# An antibody meets an acidic loop on a polyketide cyclase

A glutamate sits in a loop of our target, a polyketide cyclase from Bacteroidota, where the starting antibody Fv surrounds it with a salt bridge, hydrogen bonding and nonpolar side chains.

Target sequence: MQRDVNRLTAQTLIKAPIEMVWELWTNPVHIGKWNNMSEEWHTPVVENDLRAGGKLYLRMETKDGSEGFDYICNYDEIVMYKKIAHTTSDNRKTTITFVETEEGVRLTEAFEPESETPLDVQQEFCQSILNNFKHYAESTV

Starting antibody: VH: EVQLLESGGGLVQPGGSLRLSCAASGFIFSNYAMSWVRQAPGKGLEWVSAISDEGDSTYYADSVKGRFTISRDNSKNTLYLQMNSLRAEDTAVYYCAKPMYFSSYWGQGTLVTVSS VL: DIQMTQSPSSLSASVGDRVTITCRASQSNGKSVNWYQQKPGKAPKLLIYANSRRKSGVPSRFSGSGSGTDFTLTISSLQPEDFATYYCQQNQENYRMTFGQGTKVEIK

Predicted complex (target, then binder):
Amino acid sequence: MQRDVNRLTAQTLIKAPIEMVWELWTNPVHIGKWNNMSEEWHTPVVENDLRAGGKLYLRMETKDGSEGFDYICNYDEIVMYKKIAHTTSDNRKTTITFVETEEGVRLTEAFEPESETPLDVQQEFCQSILNNFKHYAESTV
Amino acid sequence: EVQLLESGGGLVQPGGSLRLSCAASGFIFSNYAMSWVRQAPGKGLEWVSAISDEGDSTYYADSVKGRFTISRDNSKNTLYLQMNSLRAEDTAVYYCAKPMYFSSYWGQGTLVTVSS
Amino acid sequence: DIQMTQSPSSLSASVGDRVTITCRASQSNGKSVNWYQQKPGKAPKLLIYANSRRKSGVPSRFSGSGSGTDFTLTISSLQPEDFATYYCQQNQENYRMTFGQGTKVEIK
């Protein structure tokens, strides 16, 4: 039995087929286009070994080059079209779920927050990326 | 890049009405909640109203509740504020704001003057 | 409702001075604080978000700190272009934005 204590959650409903949503979520070419929290940022490098024990690597930067960081996690579980779970190097867990509904795919991201950034900012960061993914996916249909 | 351009301000008598518009560009408008914030001459900033990204939730300061209506048209990238039953204390510069923590932008404002 | 109280309401300082502006929330809600700069006749500009994070392009002389109910904006070496009014702001329930009353900084 697993408990999601102290996790933050973001969610969106994407009006697109599950196969398209999964492809756009997992393909490095697409990740590099949608994985941004705001218009000032871009993600110039994405490497994604989508398997249990595989690695996701993202380089995220401001477009003017003034700030940037690396995001690195290892996949714990992949259930095609249903679930992705991964863990950062500082042992924070994330679960992404895909639920098909009559109206589209409900994508939910639940994650353990890091301790230095305020929780409300981390929530807003995550939700903004999901909103951008929704826009990207629905424009691609 | 990001631009928010307010319009529709002017001089109006107490009890009158005005409709403010805010044209948005340089970002994906439908991704974000939007707000109106006002500033009376020589005074501080006061939140007026907010609307969710899809427009399904709206919120108001107590001072304007029942008199002002926020709305948006995501197909036109435009935010609106319908102001009815205007009072002298509604006199202010009205700013359209994208209120995200790390991506906050404000328009230059439009002046509303309510005076006999 | 939560009120944000800034101190001082105004100050005068010389170029090169260290300036500290404080902001106190009437109660804690676990929310972070933003700081805005507003120059005469202009809209507010975001300086600091998430209590202490500088917005891209903001000079390093600006810093923010604090948590809970007590928050601080510091200008480590005041410059002539820093003449402005500064506001703290906190997001509340239902997208409500709560502002401090402002601190006017005048350069001697």

That glutamate is E39. Antibody residues carry HC (heavy chain) or LC (light chain) and are numbered sequentially along each chain; residues without a prefix are the target's. All structures and outcomes here come from computation, not from experiment. Each candidate is compared with the parent sequence, the best design so far, and only improvements are carried forward.

## HC Y to P at position 101

Can proline replace this CDR-H3 tyrosine?

Result: Predicted affinity decreases. Tyrosine lies against D120, V121 and E124, hydrogen bonding to D120 and, through its backbone, to E124. Proline, lacking both an aromatic ring and a backbone NH, only touches E124.

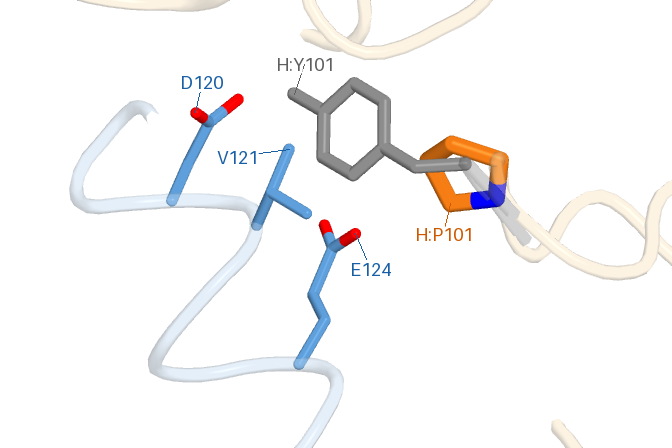
HC Y to P at position 101, with the old side chain gray, the new one orange, and target D120, V121 and E124 blue. The close-ups each come from a single predicted structure, whose polar contacts are dashed; the discussion ignores those that don't recur across predictions.

## HC N to T at position 31

What does threonine do in CDR-H1?

Result: The candidate is predicted to bind worse. Threonine preserves asparagine's contacts with N131 and also reaches H135. Elsewhere, HC S103 loses its hydrogen bond to E40, which may contribute.

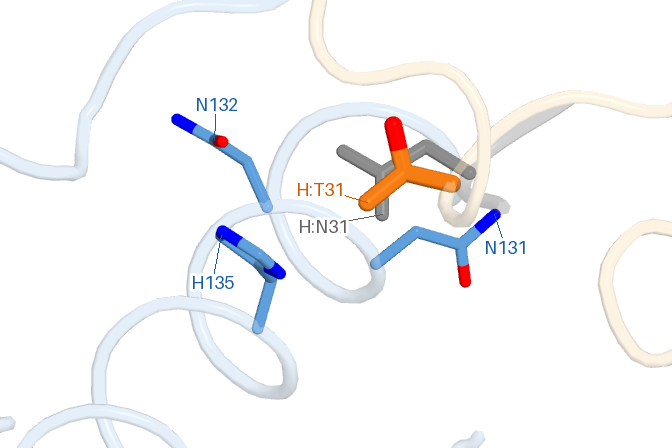
HC N to T at position 31, with N131, N132 and H135.

## HC F to R at position 27

How does arginine fare beside acidic E39?

Result: Predicted affinity is much lower. Phenylalanine rests against E39, while arginine hardly reaches it despite their opposite charges. HC I28 also leaves H135, and HC S103 loses its bonds to E39 and E40.

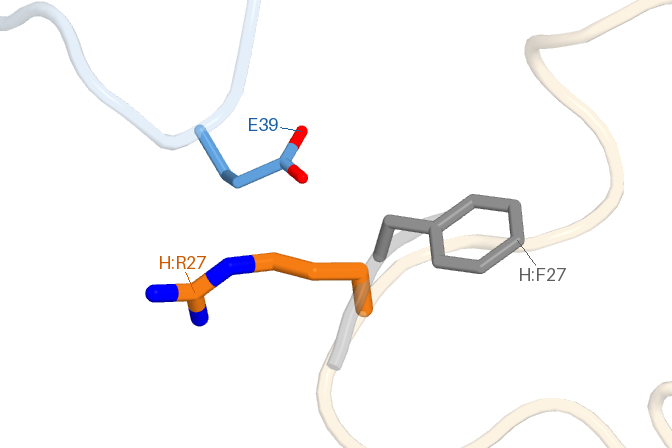
HC F to R at position 27, beside E39.

## HC N to Y at position 31

Does an aromatic ring suit this position?

Result: Predicted affinity decreases sharply. Tyrosine abandons N131 for N132 and H135, and the salt bridge from HC K98 to E39 disappears. Its bulk may shift how the antibody sits.

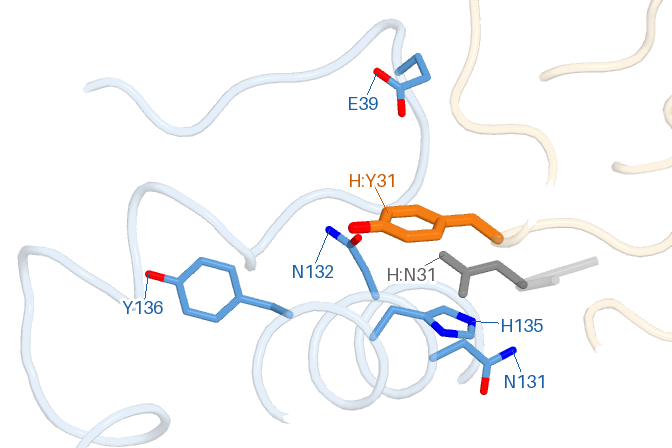
HC N to Y at position 31, with E39, N131, N132 and H135.

## HC M to N at position 100

What if this CDR-H3 methionine becomes shorter and polar?

Result: Predicted affinity increases, and the mutation joins the parent sequence. Methionine simply leans on E124, whereas asparagine hydrogen bonds to E124 and S128, probably a better match for these polar helix residues. HC Y32 gains a bond to E39 and HC F102 a backbone bond to S38, although HC S103 releases E40.

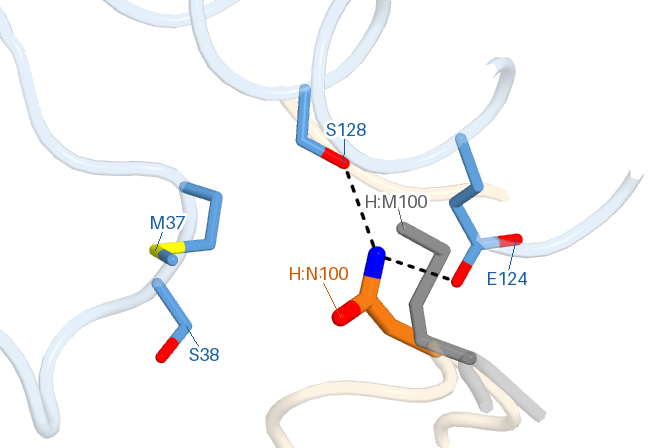
HC M to N at position 100, with M37, S38, E124 and S128.

## HC I to L at position 28

Does moving a side-chain branch matter?

Result: This candidate is predicted to bind much worse. Both isomers touch H135, and HC N31 loses a hydrogen bond it makes to N132 in the parent sequence. The contacts hardly explain so large a drop.

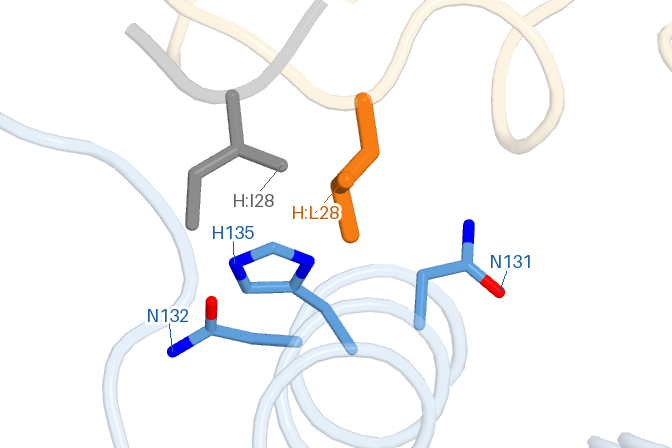
HC I to L at position 28, with N131, N132 and H135.

## HC Y to V at position 105

What happens with a smaller residue at the end of CDR-H3?

Result: Predicted affinity is about the same, so tyrosine stays. Valine gives up the packing and hydrogen bond with E40, suggesting that these contribute little.

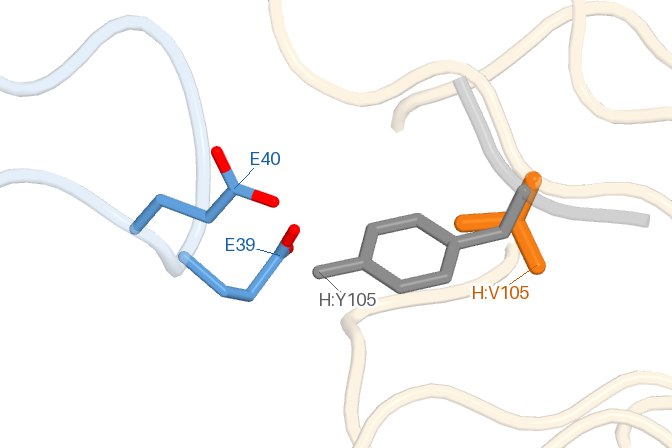
HC Y to V at position 105, near E39 and E40.

## HC I to K at position 28

Would lysine suit the spot next to H135?

Result: Predicted affinity is far lower. Lysine still touches H135 and adds a backbone hydrogen bond to E39, so the contacts leave the loss unexplained. Given the leucine result, isoleucine's particular shape may matter.

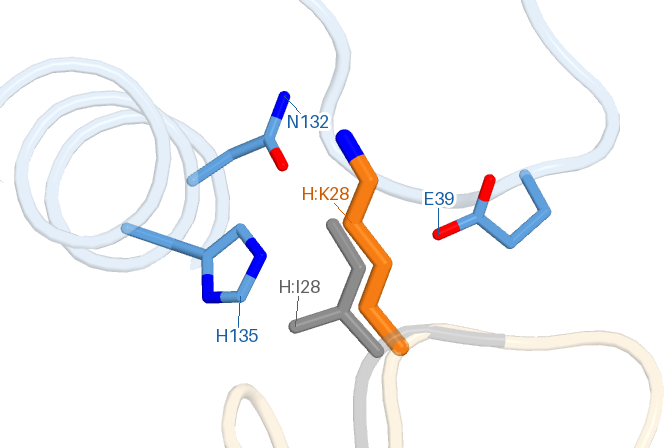
HC I to K at position 28, with E39, N132 and H135.

## HC S to H at position 103

How does histidine compare with serine against the acidic loop?

Result: It is predicted to bind much worse. Histidine trades serine's hydrogen bond to E39 for bonds to S38 and E40. HC V2 and HC Y32 also lose hold of E39.

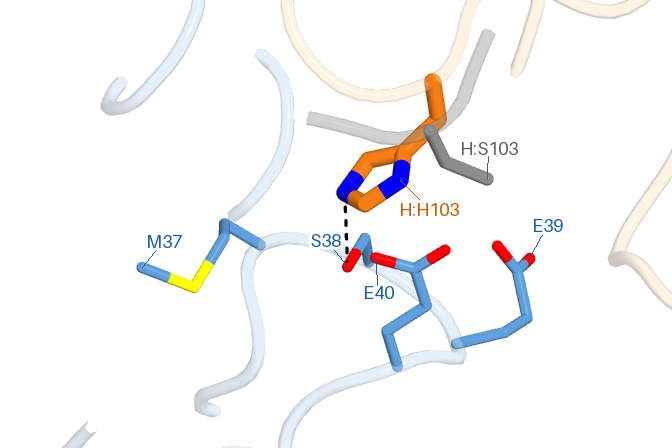
HC S to H at position 103, with S38, E39 and E40.

## HC F to M at position 102

Can a flexible hydrophobic chain stand in for this ring?

Result: Predicted affinity is lower. Methionine keeps M37 and F125 and reaches W41, but loses V121, E124 and the backbone bond to S38. A broad ring probably spans loop and helix more effectively.

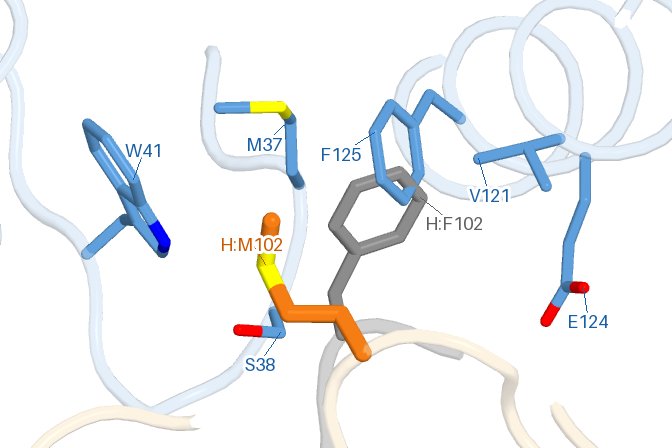
HC F to M at position 102, with M37, W41, V121 and F125.

## LC S to H at position 56

What does a larger polar residue do in CDR-L2?

Result: Predicted affinity decreases steeply. Histidine retains serine's bonds to D64 and S66 and adds contacts with T62 and E67. However, the LC K55 salt bridge to E40 breaks, as do CDR-H3 bonds to S38 and E39, apparently outweighing the gains.

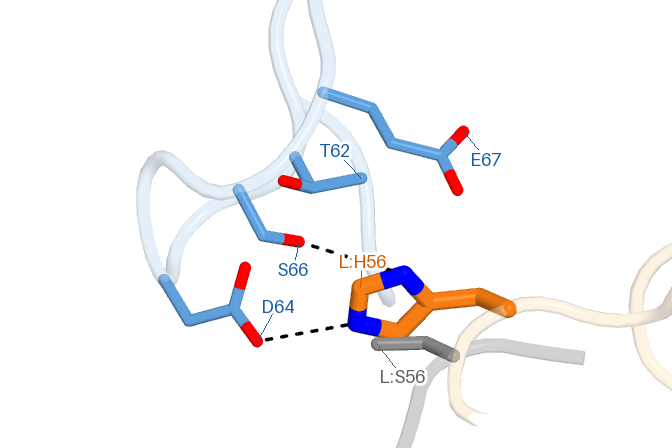
LC S to H at position 56, with T62, D64, S66 and E67.

## HC Y to R at position 32

Is arginine a suitable partner for E39 from here?

Result: The candidate is predicted to bind worse. Tyrosine hydrogen bonds to E39, but arginine turns to the backbone of M37. CDR-H3 also loses hydrogen bonds to S38, E124 and S128.

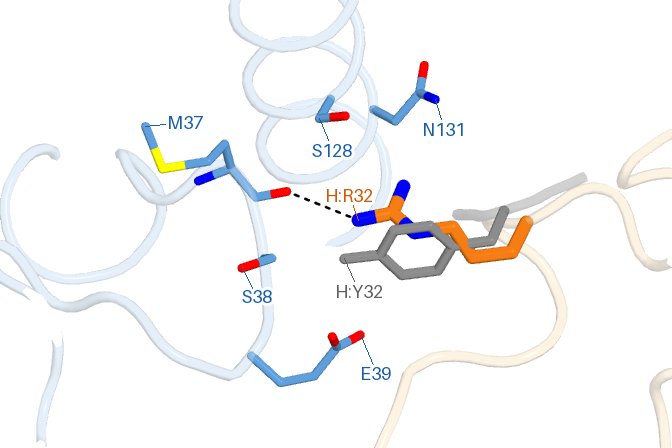
HC Y to R at position 32, with M37, S38, E39 and S128.

## HC N to E at position 31

How does a negative charge fare here?

Result: Predicted affinity is much lower. Asparagine bonds to N131 and N132, but the glutamate variant cannot be placed reliably on the target, so the structural cause is uncertain.

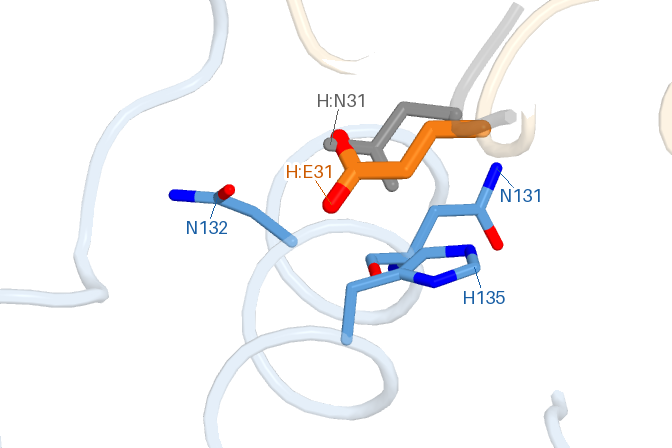
HC N to E at position 31, with N131, N132 and H135.

## HC F to W at position 102

What about a larger ring between loop and helix?

Result: Predicted affinity is essentially unchanged, and phenylalanine remains. Tryptophan covers the same M37, V121, E124 and F125 surface, which likely explains the tie. Its neighbors gain a bond to E40 and lose bonds to E124 and S128.

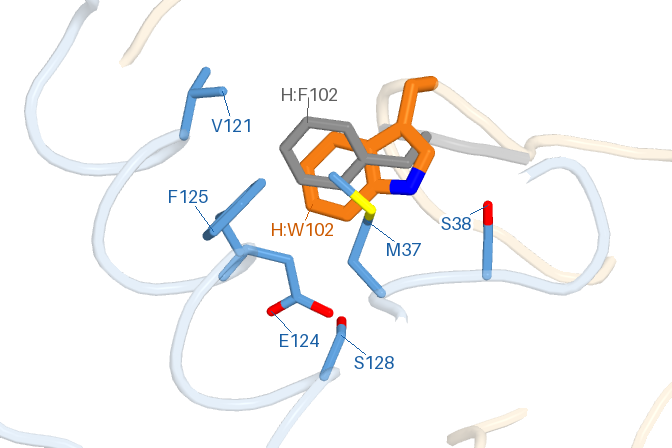
HC F to W at position 102, with M37, V121, E124 and F125.

## HC S to N at position 103

Can an amide take over from serine's hydroxyl?

Result: Predicted affinity decreases greatly. Asparagine settles against S38 without bonding to E39, and HC V2 and HC Y32 again lose E39. Both replacements tried here are larger than serine, suggesting that space is tight.

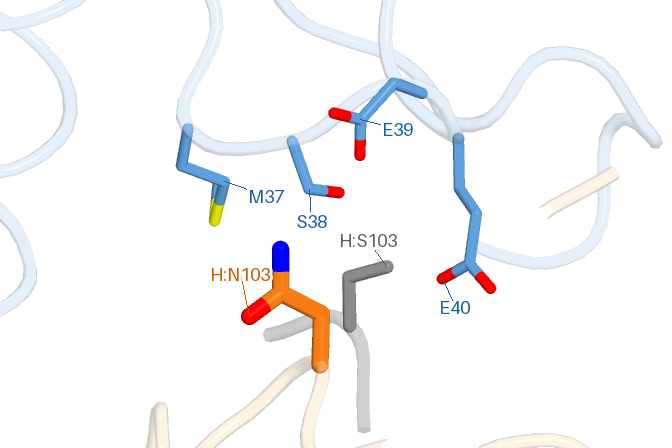
HC S to N at position 103, with S38, E39 and E40.

## HC Y to F at position 101

What does removing only the hydroxyl do?

Result: The candidate is predicted to bind better and becomes the parent sequence. The hydrogen bond to D120 goes, while the ring's packing and the backbone bond to E124 remain. Alongside the proline result, this suggests that ring and backbone matter most. The contacts do not explain the gain, though burying the hydroxyl may cost more than its bond repays.

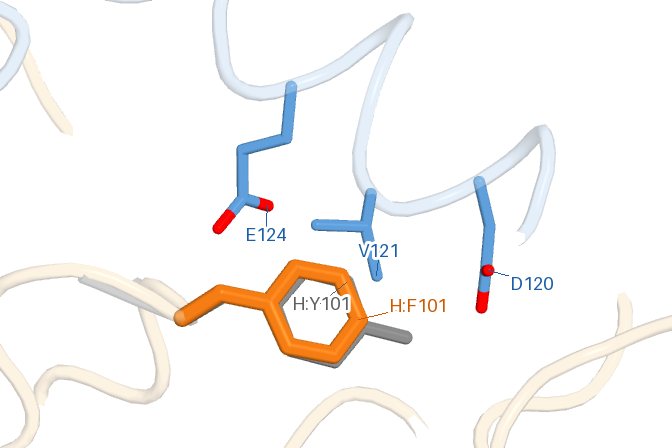
HC Y to F at position 101, with D120, V121 and E124.

## HC D to E at position 53

Does lengthening this CDR-H2 acid make a difference?

Result: Predicted affinity is higher, and the mutation is kept. Glutamate preserves aspartate's hydrogen bond to N131 and also lies against that residue, although HC N100 loses its packing with E124. The extra methylene may allow a more comfortable reach.

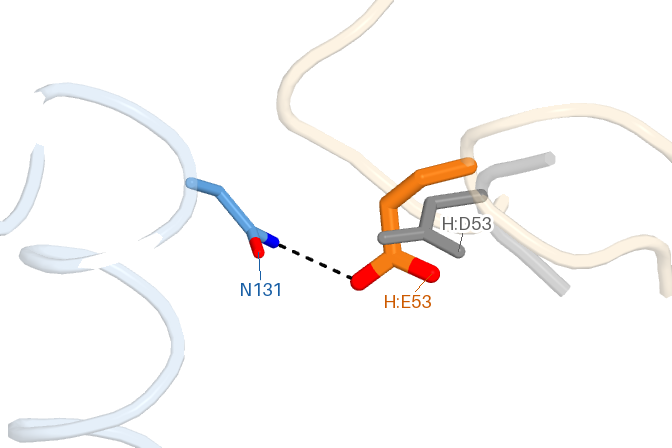
HC D to E at position 53, beside N131.

## What this target wants

The best design carries three HC mutations: M to N at position 100, Y to F at position 101 and D to E at position 53. It is predicted to bind far better than the starting antibody.

Final antibody: VH: EVQLLESGGGLVQPGGSLRLSCAASGFIFSNYAMSWVRQAPGKGLEWVSAISEEGDSTYYADSVKGRFTISRDNSKNTLYLQMNSLRAEDTAVYYCAKPNFFSSYWGQGTLVTVSS VL: DIQMTQSPSSLSASVGDRVTITCRASQSNGKSVNWYQQKPGKAPKLLIYANSRRKSGVPSRFSGSGSGTDFTLTISSLQPEDFATYYCQQNQENYRMTFGQGTKVEIK

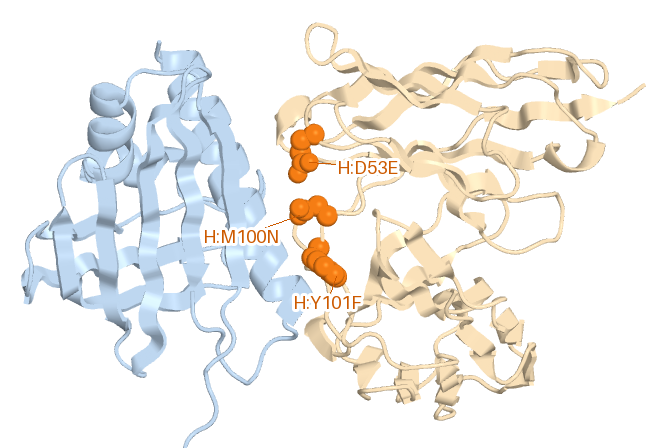
The final complex, with the target pale blue, the antibody pale orange and the mutated side chains as orange spheres.

Along the target's helical surface, the predictions favor aromatic rings at HC positions 101 and 102: phenylalanine against D120, V121 and E124, then phenylalanine or tryptophan reaching M37 and F125. Polar residues there are best met by polar partners, with HC N100 bonding to E124 and S128, and HC N31 and HC E53 to N131. Beside H135, HC I28 is preferred.

On the acidic loop, they favor keeping E39 enclosed by HC F27, HC Y32, HC K98 and the small HC S103, with LC K55 paired to E40. HC Y105 appears less important.

They disfavor proline at HC position 101, methionine at HC position 102, larger residues at HC position 103, histidine at LC position 56, and new charges in CDR-H1. Extra contacts that come at the expense of the hold on E39 tend to lower predicted affinity.